# Changes to an antibody Fv against TusB

The target is sulfurtransferase complex subunit TusB from Microbulbifer.

Target sequence (residues cited without a prefix): MTLHIVSKSPYTSSALKECLGAFAQDDSLLLIEDGVYALRHEALETVPSTQIFCLEEDVAARGQQKLAANMDRVEMIDDARWVQLCTQHQPIVSWFR

Starting Fv (heavy chain H:, light chain L:, each numbered sequentially): VH: QVQLQESGPGLVKPSETLSLTCTVSGFDVDYKQTHWVRQAPGKGLEWLGVIYYEGNTKYNTPFTSRLTISVDTSKNQFSLKLSSVTAADTAVYYCARKHSSALAHWGQGTLVTVSS VL: EIVLTQSPDFQSVTPKEKVTITCRASQSVRDNLHWYQQKPDQSPKLLIKHARLLSSGIPSRFSGSGSGTDFTLTINSLEAEDAATYYCQQHDSKPFTFGQGTKLEIK

Here is the predicted structure of the unmutated complex.
Amino acid sequence: MTLHIVSKSPYTSSALKECLGAFAQDDSLLLIEDGVYALRHEALETVPSTQIFCLEEDVAARGQQKLAANMDRVEMIDDARWVQLCTQHQPIVSWFR
Amino acid sequence: QVQLQESGPGLVKPSETLSLTCTVSGFDVDYKQTHWVRQAPGKGLEWLGVIYYEGNTKYNTPFTSRLTISVDTSKNQFSLKLSSVTAADTAVYYCARKHSSALAHWGQGTLVTVSS
Amino acid sequence: EIVLTQSPDFQSVTPKEKVTITCRASQSVRDNLHWYQQKPDQSPKLLIKHARLLSSGIPSRFSGSGSGTDFTLTINSLEAEDAATYYCQQHDSKPFTFGQGTKLEIK
């Protein structure tokens, strides 16, 4: 199971689109930095899993906490949960172009 | 920190509507999900439902016809109404707030007794 | 709905001993399993989130393990204040459900 980490906005980068091209059924998606803007993007509806994570600091810094809190499939995480997710997945792939 | 306080009448007659309020104060880093959980005397915990700050709700299946959870965002108050109560609805009622998917902040609870 | 079954229902324990409580889910909840402690006449208190992450302010004698369907809460060297009822809770799918509880008493 792969943990995909997306750090770029889908509005300015193809990172999310490329990630979804490699996304397997049991994979997990983690949104960090500007990647949290994916929460607003229609491409998110094409993610096949119910496991979408976003870093709470990055969500708050970008004013997306209200949106994230209203999405059942989204979990806002702290650093401890991020570390735990990293121990549960192999490989870990970062999407940052 | 987040603080929660339940309030409401301690006694409700059978067939009437149980009505409770949860007042939330303090900083809340997880945006605005309030959960309701109850505990019958000497029994375990039972999840009743959740309301998101925007008013969307999800209820536990046995309660879908009787339960209404609502929010007044101007007062940071969340309300629970349970209609057509019986003795089986006697319980301590808790409101709780989510952090990292767990119910990290709980009110003190309020006992509601359903009795003639 | 996902049924959580705890074992044992009740245990009388001696201070400084190791205590193990189990929780079994009727289907996989992945790591979306939390543990709460409830002392008499108090609200539940979050101990462990996501099977093994200690909540803030929880003593390190508490630990959690497991994934999927089988989970364990361990108290490593019990203290008198640990006398309480312990509940597991799943957040994998609604309705969220709790185990029936495990009551620990001090001998």
């Amino acid at each position: 199971m792969t943990l995909h980490i997306v750090s770029k906005s889908p509005y300015t980068s193809s990172a999310l689109k490329e990630c979804l091209g490699a996304f397997a059924q049991d994979d997990s998606l983690l949104l960090i930095e500007d990647g949290v803007y994916a929460l607003r993007h229609e491409a998110l509806e094409t993610v096949p899993s119910t496991q979408i994570f976003c870093l709470e600091e990055d969500v708050a810094a970008r004013g997306q906490q209200k949106l994230a809190a209203n999405m059942d499939r989204v979990e806002m995480i702290d650093d401890a949960r991020w570390v735990q997710l990293c121990t549960q997945h192999q490989p870990i792939v970062s999407w940052f172009r | 920190q987040v603080q929660l306080q339940e309030s409401g009448p301690g006694l409700v007659k059978p067939s009437e509507t149980l009505s409770l309020t949860c007042t939330v104060s303090g900083f809340d880093v997880d945006y605005k999900q309030t959960h309701w959980v109850r505990q019958a005397p000497g029994k375990g915990l039972e999840w009743l439902g959740v309301i998101y700050y925007e008013g969307n709700t999800k209820y536990n299946t046995p309660f879908t016809s009787r339960l209404t959870i609502s929010v007044d965002t101007s007062k940071n108050q969340f309300s629970l109404k349970l209609s057509s109560v019986t003795a089986a609805d006697t319980a301590v009622y808790y409101c709780a707030r989510k952090h990292s998917s767990a119910l990290a902040h709980w009110g003190q609870g309020t006992l509601v007794t359903v009795s003639s | 709905e996902i049924v959580l079954t705890q074992s044992p229902d009740f245990q009388s324990v001696t201070p400084k001993e190791k205590v193990t409580i189990t929780c079994r889910a009727s289907q996989s909840v992945r790591d979306n399993l939390h543990w709460y402690q409830q002392k008499p006449d108090q609200s539940p208190k979050l101990l462990i989130k996501h099977a093994r992450l200690l909540s803030s302010g929880i003593p390190s004698r508490f630990s959690g393990s497991g994934s999927g369907t089988d989970f364990t809460l361990t108290i490593n060297s019990l203290e008198a204040e640990d006398a309480a009822t312990y509940y597991c809770q799943q957040h994998d799918s609604k309705p969220f459900t709790f185990g029936q509880g495990t009551k620990l008493e001090i001998k």

All structures and binding effects here are computed predictions, not experimental measurements.

## H:Q33F and H:S101Y

In the starting design, the first reference, H:Gln33 in CDR-H1 hydrogen-bonds to the Ala69 backbone, and H:Ser101 in CDR-H3 rests against Glu75. Computationally, the candidate carrying both changes binds far less favorably than the reference and is dropped. It has no reliable model, so crowding by either aromatic ring is only a possibility.

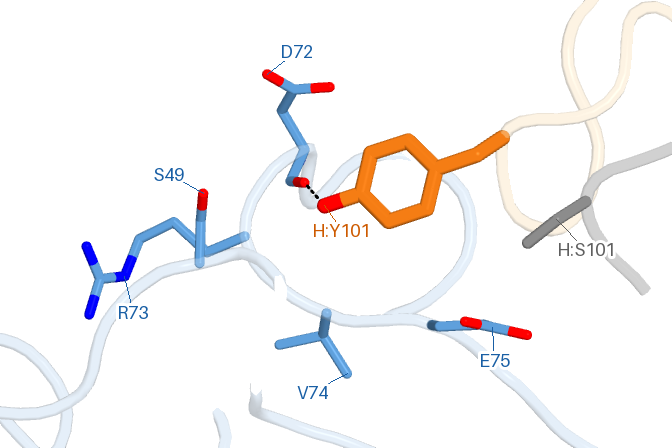
H:S101Y near Asp72, Arg73, Val74 and Glu75, with the old side chain gray, the new one orange and target residues blue. The close-ups each come from a single predicted structure, whose polar contacts are dashed; the text goes by what most predictions agree on, which may be fewer bonds.

## H:H99Y and H:S100T

In CDR-H3, H:His99 grazes Glu56, while H:Ser100 only brushes Glu75, Met76 and Asp78. The predicted effect on binding is neutral, and the reference stays. H:Tyr99 hydrogen-bonds to Glu56 and lies against it, and H:Thr100 meets Asp78, but these added contacts bring no evident gain.

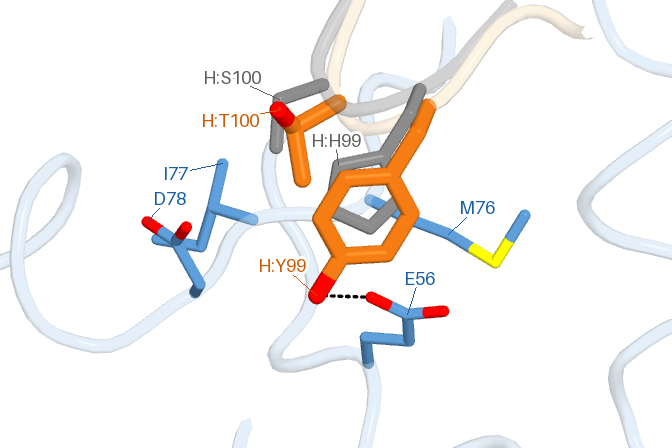
H:S100T and H:H99Y beside Glu56, Met76, Ile77 and Asp78.

## H:Y53S and L:N32Y

H:Tyr53 in CDR-H2 hardly reaches Asn70, and L:Asn32 in CDR-L1 has only glancing contact with Glu75 and Arg81. My reading of the prediction is that the pair strengthens binding, and it becomes the reference.

H:Ser53 forms hydrogen bonds with Asn70, including a backbone bond. L:Tyr32 lies against Glu75 and hydrogen-bonds to it and Arg81, although H:Tyr31 loses contact with Lys66. Serine probably fits closer to Asn70, while tyrosine spans a gap that asparagine could not. Their contributions are not separated.

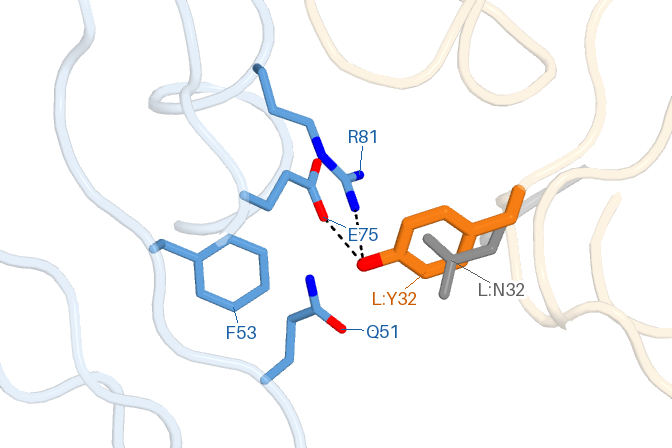
L:N32Y with Gln51, Phe53, Glu75 and Arg81.

## H:Y52N and L:L53I

H:Tyr52 in CDR-H2 contacts Asn70 and Asp72, hydrogen-bonding to the latter. L:Leu53 in CDR-L2 sits against Ala80, Arg81 and Gln84. Computationally, this candidate binds comparably to the reference and is not kept.

L:Ile53 preserves leucine's contacts, as suits a similar hydrophobic residue. H:Asn52 only skims Asn70, and the H:Lys58 salt bridge to Asp72 disappears. Possibly in compensation, H:Tyr31 regains Lys66 and H:Asp30 no longer sits near the like-charged Glu56.

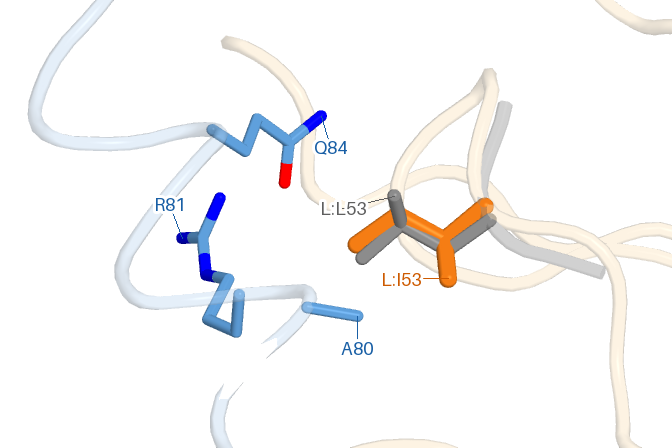
L:L53I beside Ala80, Arg81 and Gln84.

## H:Y31I and H:H99Y

H:Tyr31 in CDR-H1 has no stable target contact in the reference, and H:His99 now hydrogen-bonds to Glu56. The predicted effect on binding is detrimental, so neither change is kept. H:Ile31 touches Ala69, and H:Tyr99 retains the Glu56 bond while adding packing. These contacts do not explain the loss.

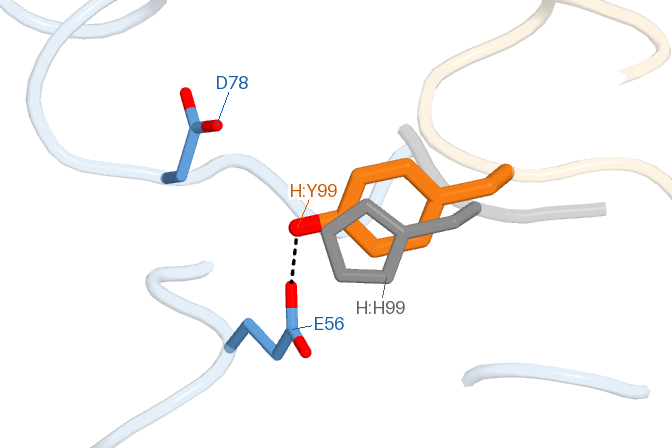
H:H99Y near Glu56 and Asp78.

## H:S100F and L:D31Y

H:Ser100 lightly touches Met76, Ile77 and Asp78. L:Asp31 in CDR-L1 forms a salt bridge with Arg81 and a hydrogen bond with Gln88. From the computation, I expect this pair to weaken binding greatly, and the reference stands.

The candidate cannot be placed on the target with confidence. Removing the charge that pairs with Arg81 could be responsible, as could a rigid phenyl ring at H:100.

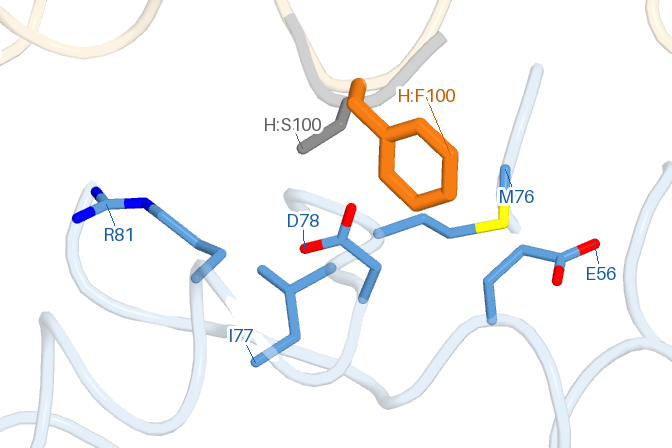
H:S100F among Glu56, Met76, Ile77, Asp78 and Arg81.

## H:E54S and L:Y32G

H:Glu54 in CDR-H2 touches and hydrogen-bonds to Asn70, while L:Tyr32 bonds to Glu75 and Arg81. Computationally, the candidate binds far less favorably than the reference and is discarded.

H:Ser54 still contacts Asn70, now with a backbone hydrogen bond, but L:Gly32 makes no lasting contact. Losing tyrosine's ring and hydroxyl is the likelier cause, and glycine may also loosen the loop.

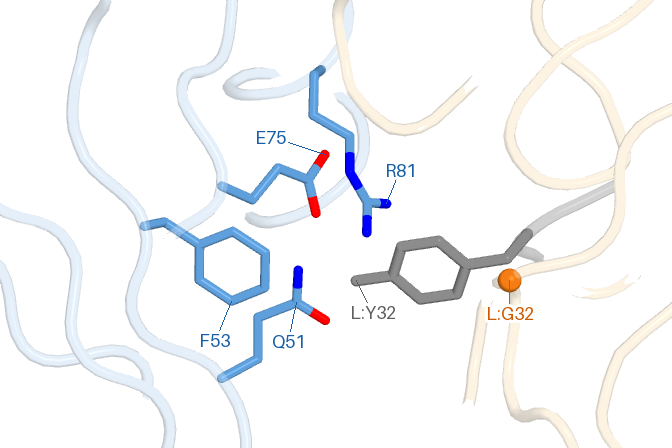
L:Y32G with Gln51, Phe53, Glu75 and Arg81.

## L:Y32I and L:K49Y

L:Tyr32 links Glu75 and Arg81, and the framework residue L:Lys49 forms a salt bridge with Asp78. The predicted effect of replacing both is strongly detrimental, leaving the reference in place.

No trustworthy bound structure emerges. Isoleucine's side chain cannot hydrogen-bond and tyrosine lacks lysine's charge, so either change may leave this charged patch poorly matched.

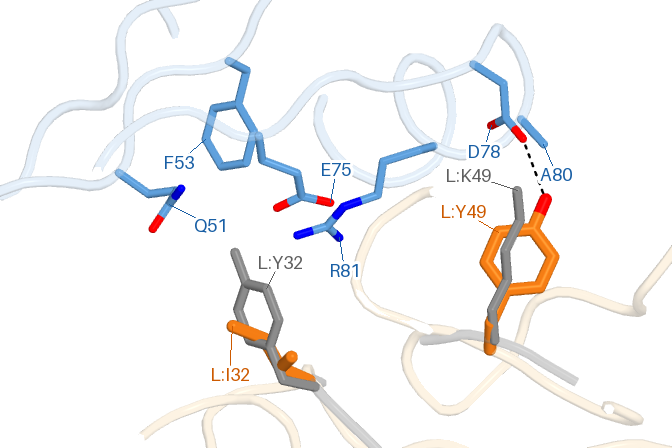
L:Y32I and L:K49Y near Glu75, Asp78 and Arg81.

## H:E54S and L:H50F

H:Glu54 engages Asn70. L:His50 in CDR-L2 hydrogen-bonds to Glu75, leans on Arg81 and makes a backbone hydrogen bond with Gln84. My reading of the prediction is that these changes weaken binding, and both are dropped.

L:Phe50 keeps the Arg81 and Gln84 contacts but meets Glu75 without a hydrogen bond, plausibly a poor trade beside a carboxylate. H:Ser54 has a backbone bond with Asn70, but neither it nor H:Tyr52 packs there, which may also contribute.

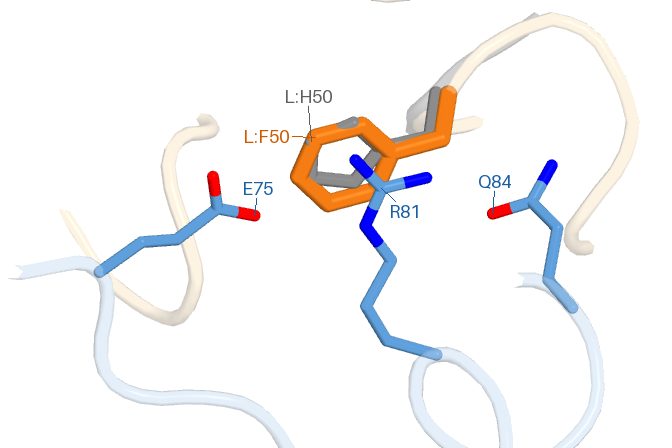
L:H50F beside Glu75, Arg81 and Gln84.

## H:Y52G and L:R52I

H:Tyr52 covers Asn70 and Asp72, whereas L:Arg52 in CDR-L2 just reaches Gln84. Computationally, this candidate binds comparably to the reference, which is retained.

H:Gly52 loses steady contact, and both the H:Ser53 backbone bond and the H:Lys58 salt bridge go. L:Ile52 settles against Gln84, and H:Asp30 is no longer close to Glu56. Either these gains offset the losses or the tyrosine contributes little.

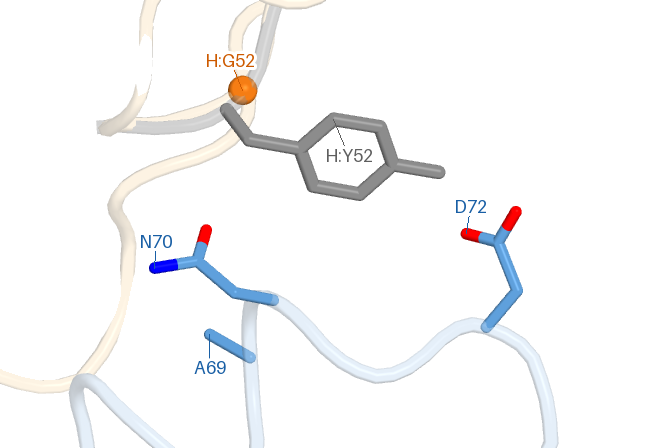
H:Y52G near Ala69, Asn70 and Asp72.

## H:Y31I and H:S100L

H:Tyr31 lacks a steady partner, and H:Ser100 only skims Met76, Ile77 and Asp78. The predicted effect on binding is strongly favorable, making this candidate the reference.

H:Leu100 nestles against Glu56, Met76, Ile77 and Asp78. H:Ile31 contacts Gln65, and the close approach of H:Asp30 to Glu56 is gone. Leucine probably fills a partly hydrophobic space that serine leaves open. Since H:Y31I also appeared in an unfavorable pair, leucine is the likelier driver, though it is not tested alone.

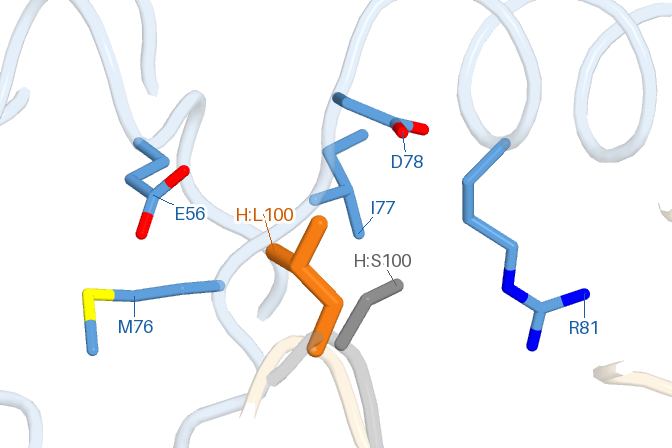
H:S100L among Glu56, Met76, Ile77, Asp78 and Arg81.

## H:I31D and L:K94Y

H:Ile31 rests on Gln65, and L:Lys94 in CDR-L3 forms a salt bridge with Asp72. From the computation, I expect these changes to leave binding about the same, and neither is adopted. H:Asp31 merely grazes Ala69, as L:Tyr94 does Asp72, suggesting that neither lost interaction is essential.

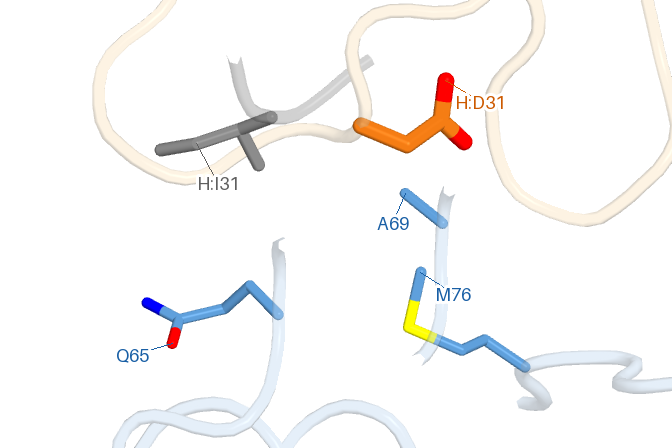
H:I31D with Gln65, Ala69 and Met76.

## H:H99Y and H:L100T

H:His99 hydrogen-bonds to Glu56, and H:Leu100 lies against Glu56 and the Met76–Asp78 stretch. Computationally, the candidate binds far less favorably than the reference and is set aside.

H:Tyr99 has only faint contact with Glu56, and H:Thr100 with Met76 and Asp78. The same residues were neutral when they replaced histidine and serine, which points to lost leucine packing as the main cost.

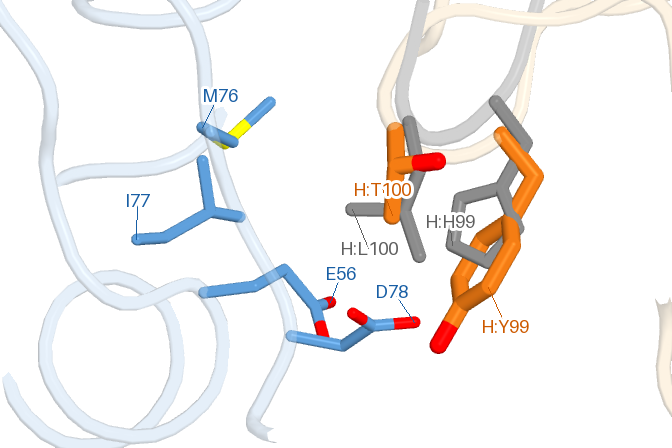
H:L100T and H:H99Y beside Glu56, Met76, Ile77 and Asp78.

## H:Y52R and H:L100N

H:Tyr52 touches Asn70 and hydrogen-bonds to Asp72, while H:Leu100 occupies the patch around Met76 and Ile77. The predicted effect on binding is strongly detrimental, so the reference holds.

H:Arg52 keeps contact with Asn70 and gains a salt bridge to Asp72, but H:Ser53 loses its backbone bond. H:Asn100 scarcely reaches leucine's partners, suggesting that a polar amide is a poor substitute for the hydrocarbon.

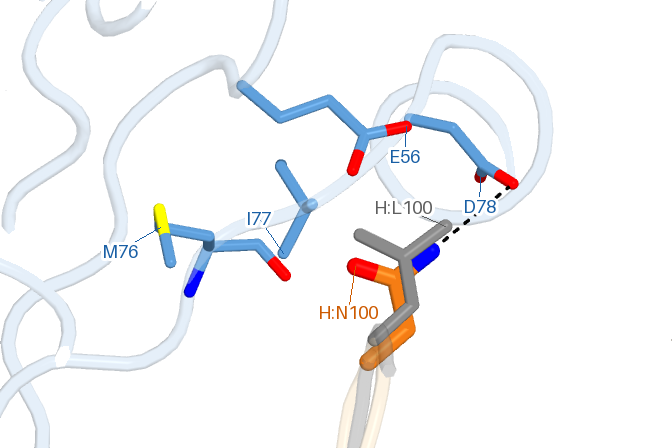
H:L100N among Glu56, Met76, Ile77 and Asp78.

## H:K32M and H:Y52N

H:Lys32 in CDR-H1 brushes Glu56, and H:Tyr52 still spans Asn70 and Asp72. My reading of the prediction is that this pair strengthens binding, and both changes enter the reference.

H:Asn52 sits against Asn70 and hydrogen-bonds to it, while H:Met32 has no stable target contact. H:Ile31 gains packing with Lys66 and H:His99 with Glu56, though H:Gln33 loses its Ala69 bond. Because H:Y52N was earlier part of a neutral pair, the gain may reflect methionine or the altered surroundings letting the loops settle differently.

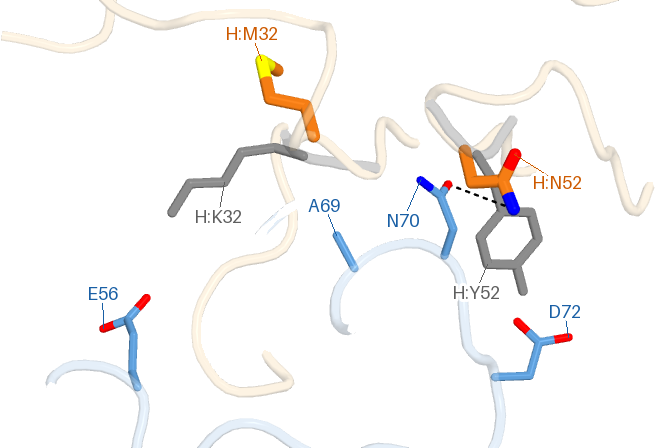
H:Y52N and H:K32M near Glu56, Ala69, Asn70 and Asp72.

## H:I31L and L:R52N

H:Ile31 lies against Gln65 and Lys66, and L:Arg52 grazes Gln84. Computationally, this candidate binds comparably to the reference and is not carried forward. H:Leu31 keeps the same partners, and L:Asn52 adds a hydrogen bond to Gln84 that may do little more than replace bonds to water.

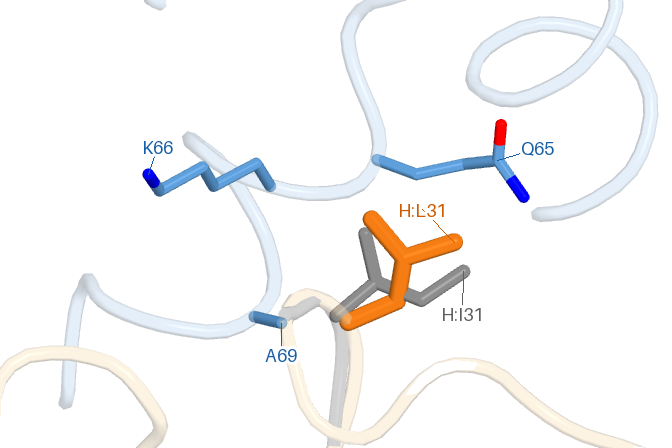
H:I31L beside Gln65, Lys66 and Ala69.

## The resulting design

The best design carries H:Y31I, H:K32M, H:Y52N, H:Y53S, H:S100L and L:N32Y. It is predicted to bind far better than the start, with a confidently modelled interface.

Final Fv: VH: QVQLQESGPGLVKPSETLSLTCTVSGFDVDIMQTHWVRQAPGKGLEWLGVINSEGNTKYNTPFTSRLTISVDTSKNQFSLKLSSVTAADTAVYYCARKHLSALAHWGQGTLVTVSS VL: EIVLTQSPDFQSVTPKEKVTITCRASQSVRDYLHWYQQKPDQSPKLLIKHARLLSSGIPSRFSGSGSGTDFTLTINSLEAEDAATYYCQQHDSKPFTFGQGTKLEIK

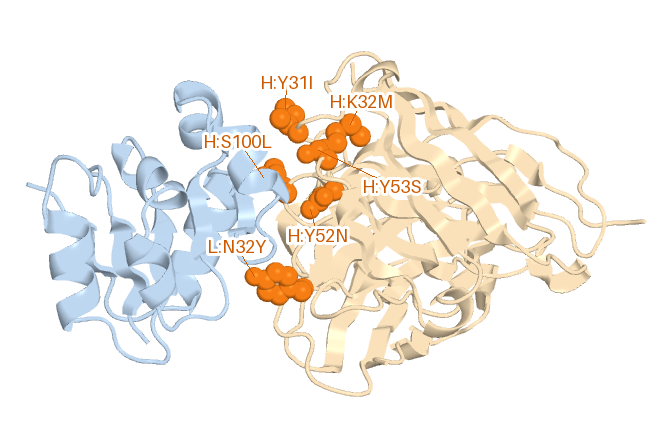
The whole final complex, with the target pale blue, the binder pale orange and side chains that differ from the start as orange spheres.

The predictions most clearly favor leucine at H:100, against Glu56 and Met76–Asp78, and tyrosine at L:32, which in the final model hydrogen-bonds to Gln51, Glu75 and Arg81. Compact polar residues at H:52 and H:53 suit Asn70, though H:52 tolerates variety, as do H:31 and L:52.

They also favor keeping L:Asp31 opposite Arg81, L:Lys49 opposite Asp78 and a hydrogen-bonding residue at L:50 beside Glu75, although each was replaced only alongside another change. With the same caveat, they disfavor small or polar residues and phenylalanine at H:100, glycine or isoleucine at L:32, and bulky aromatics introduced together at H:33 and H:101.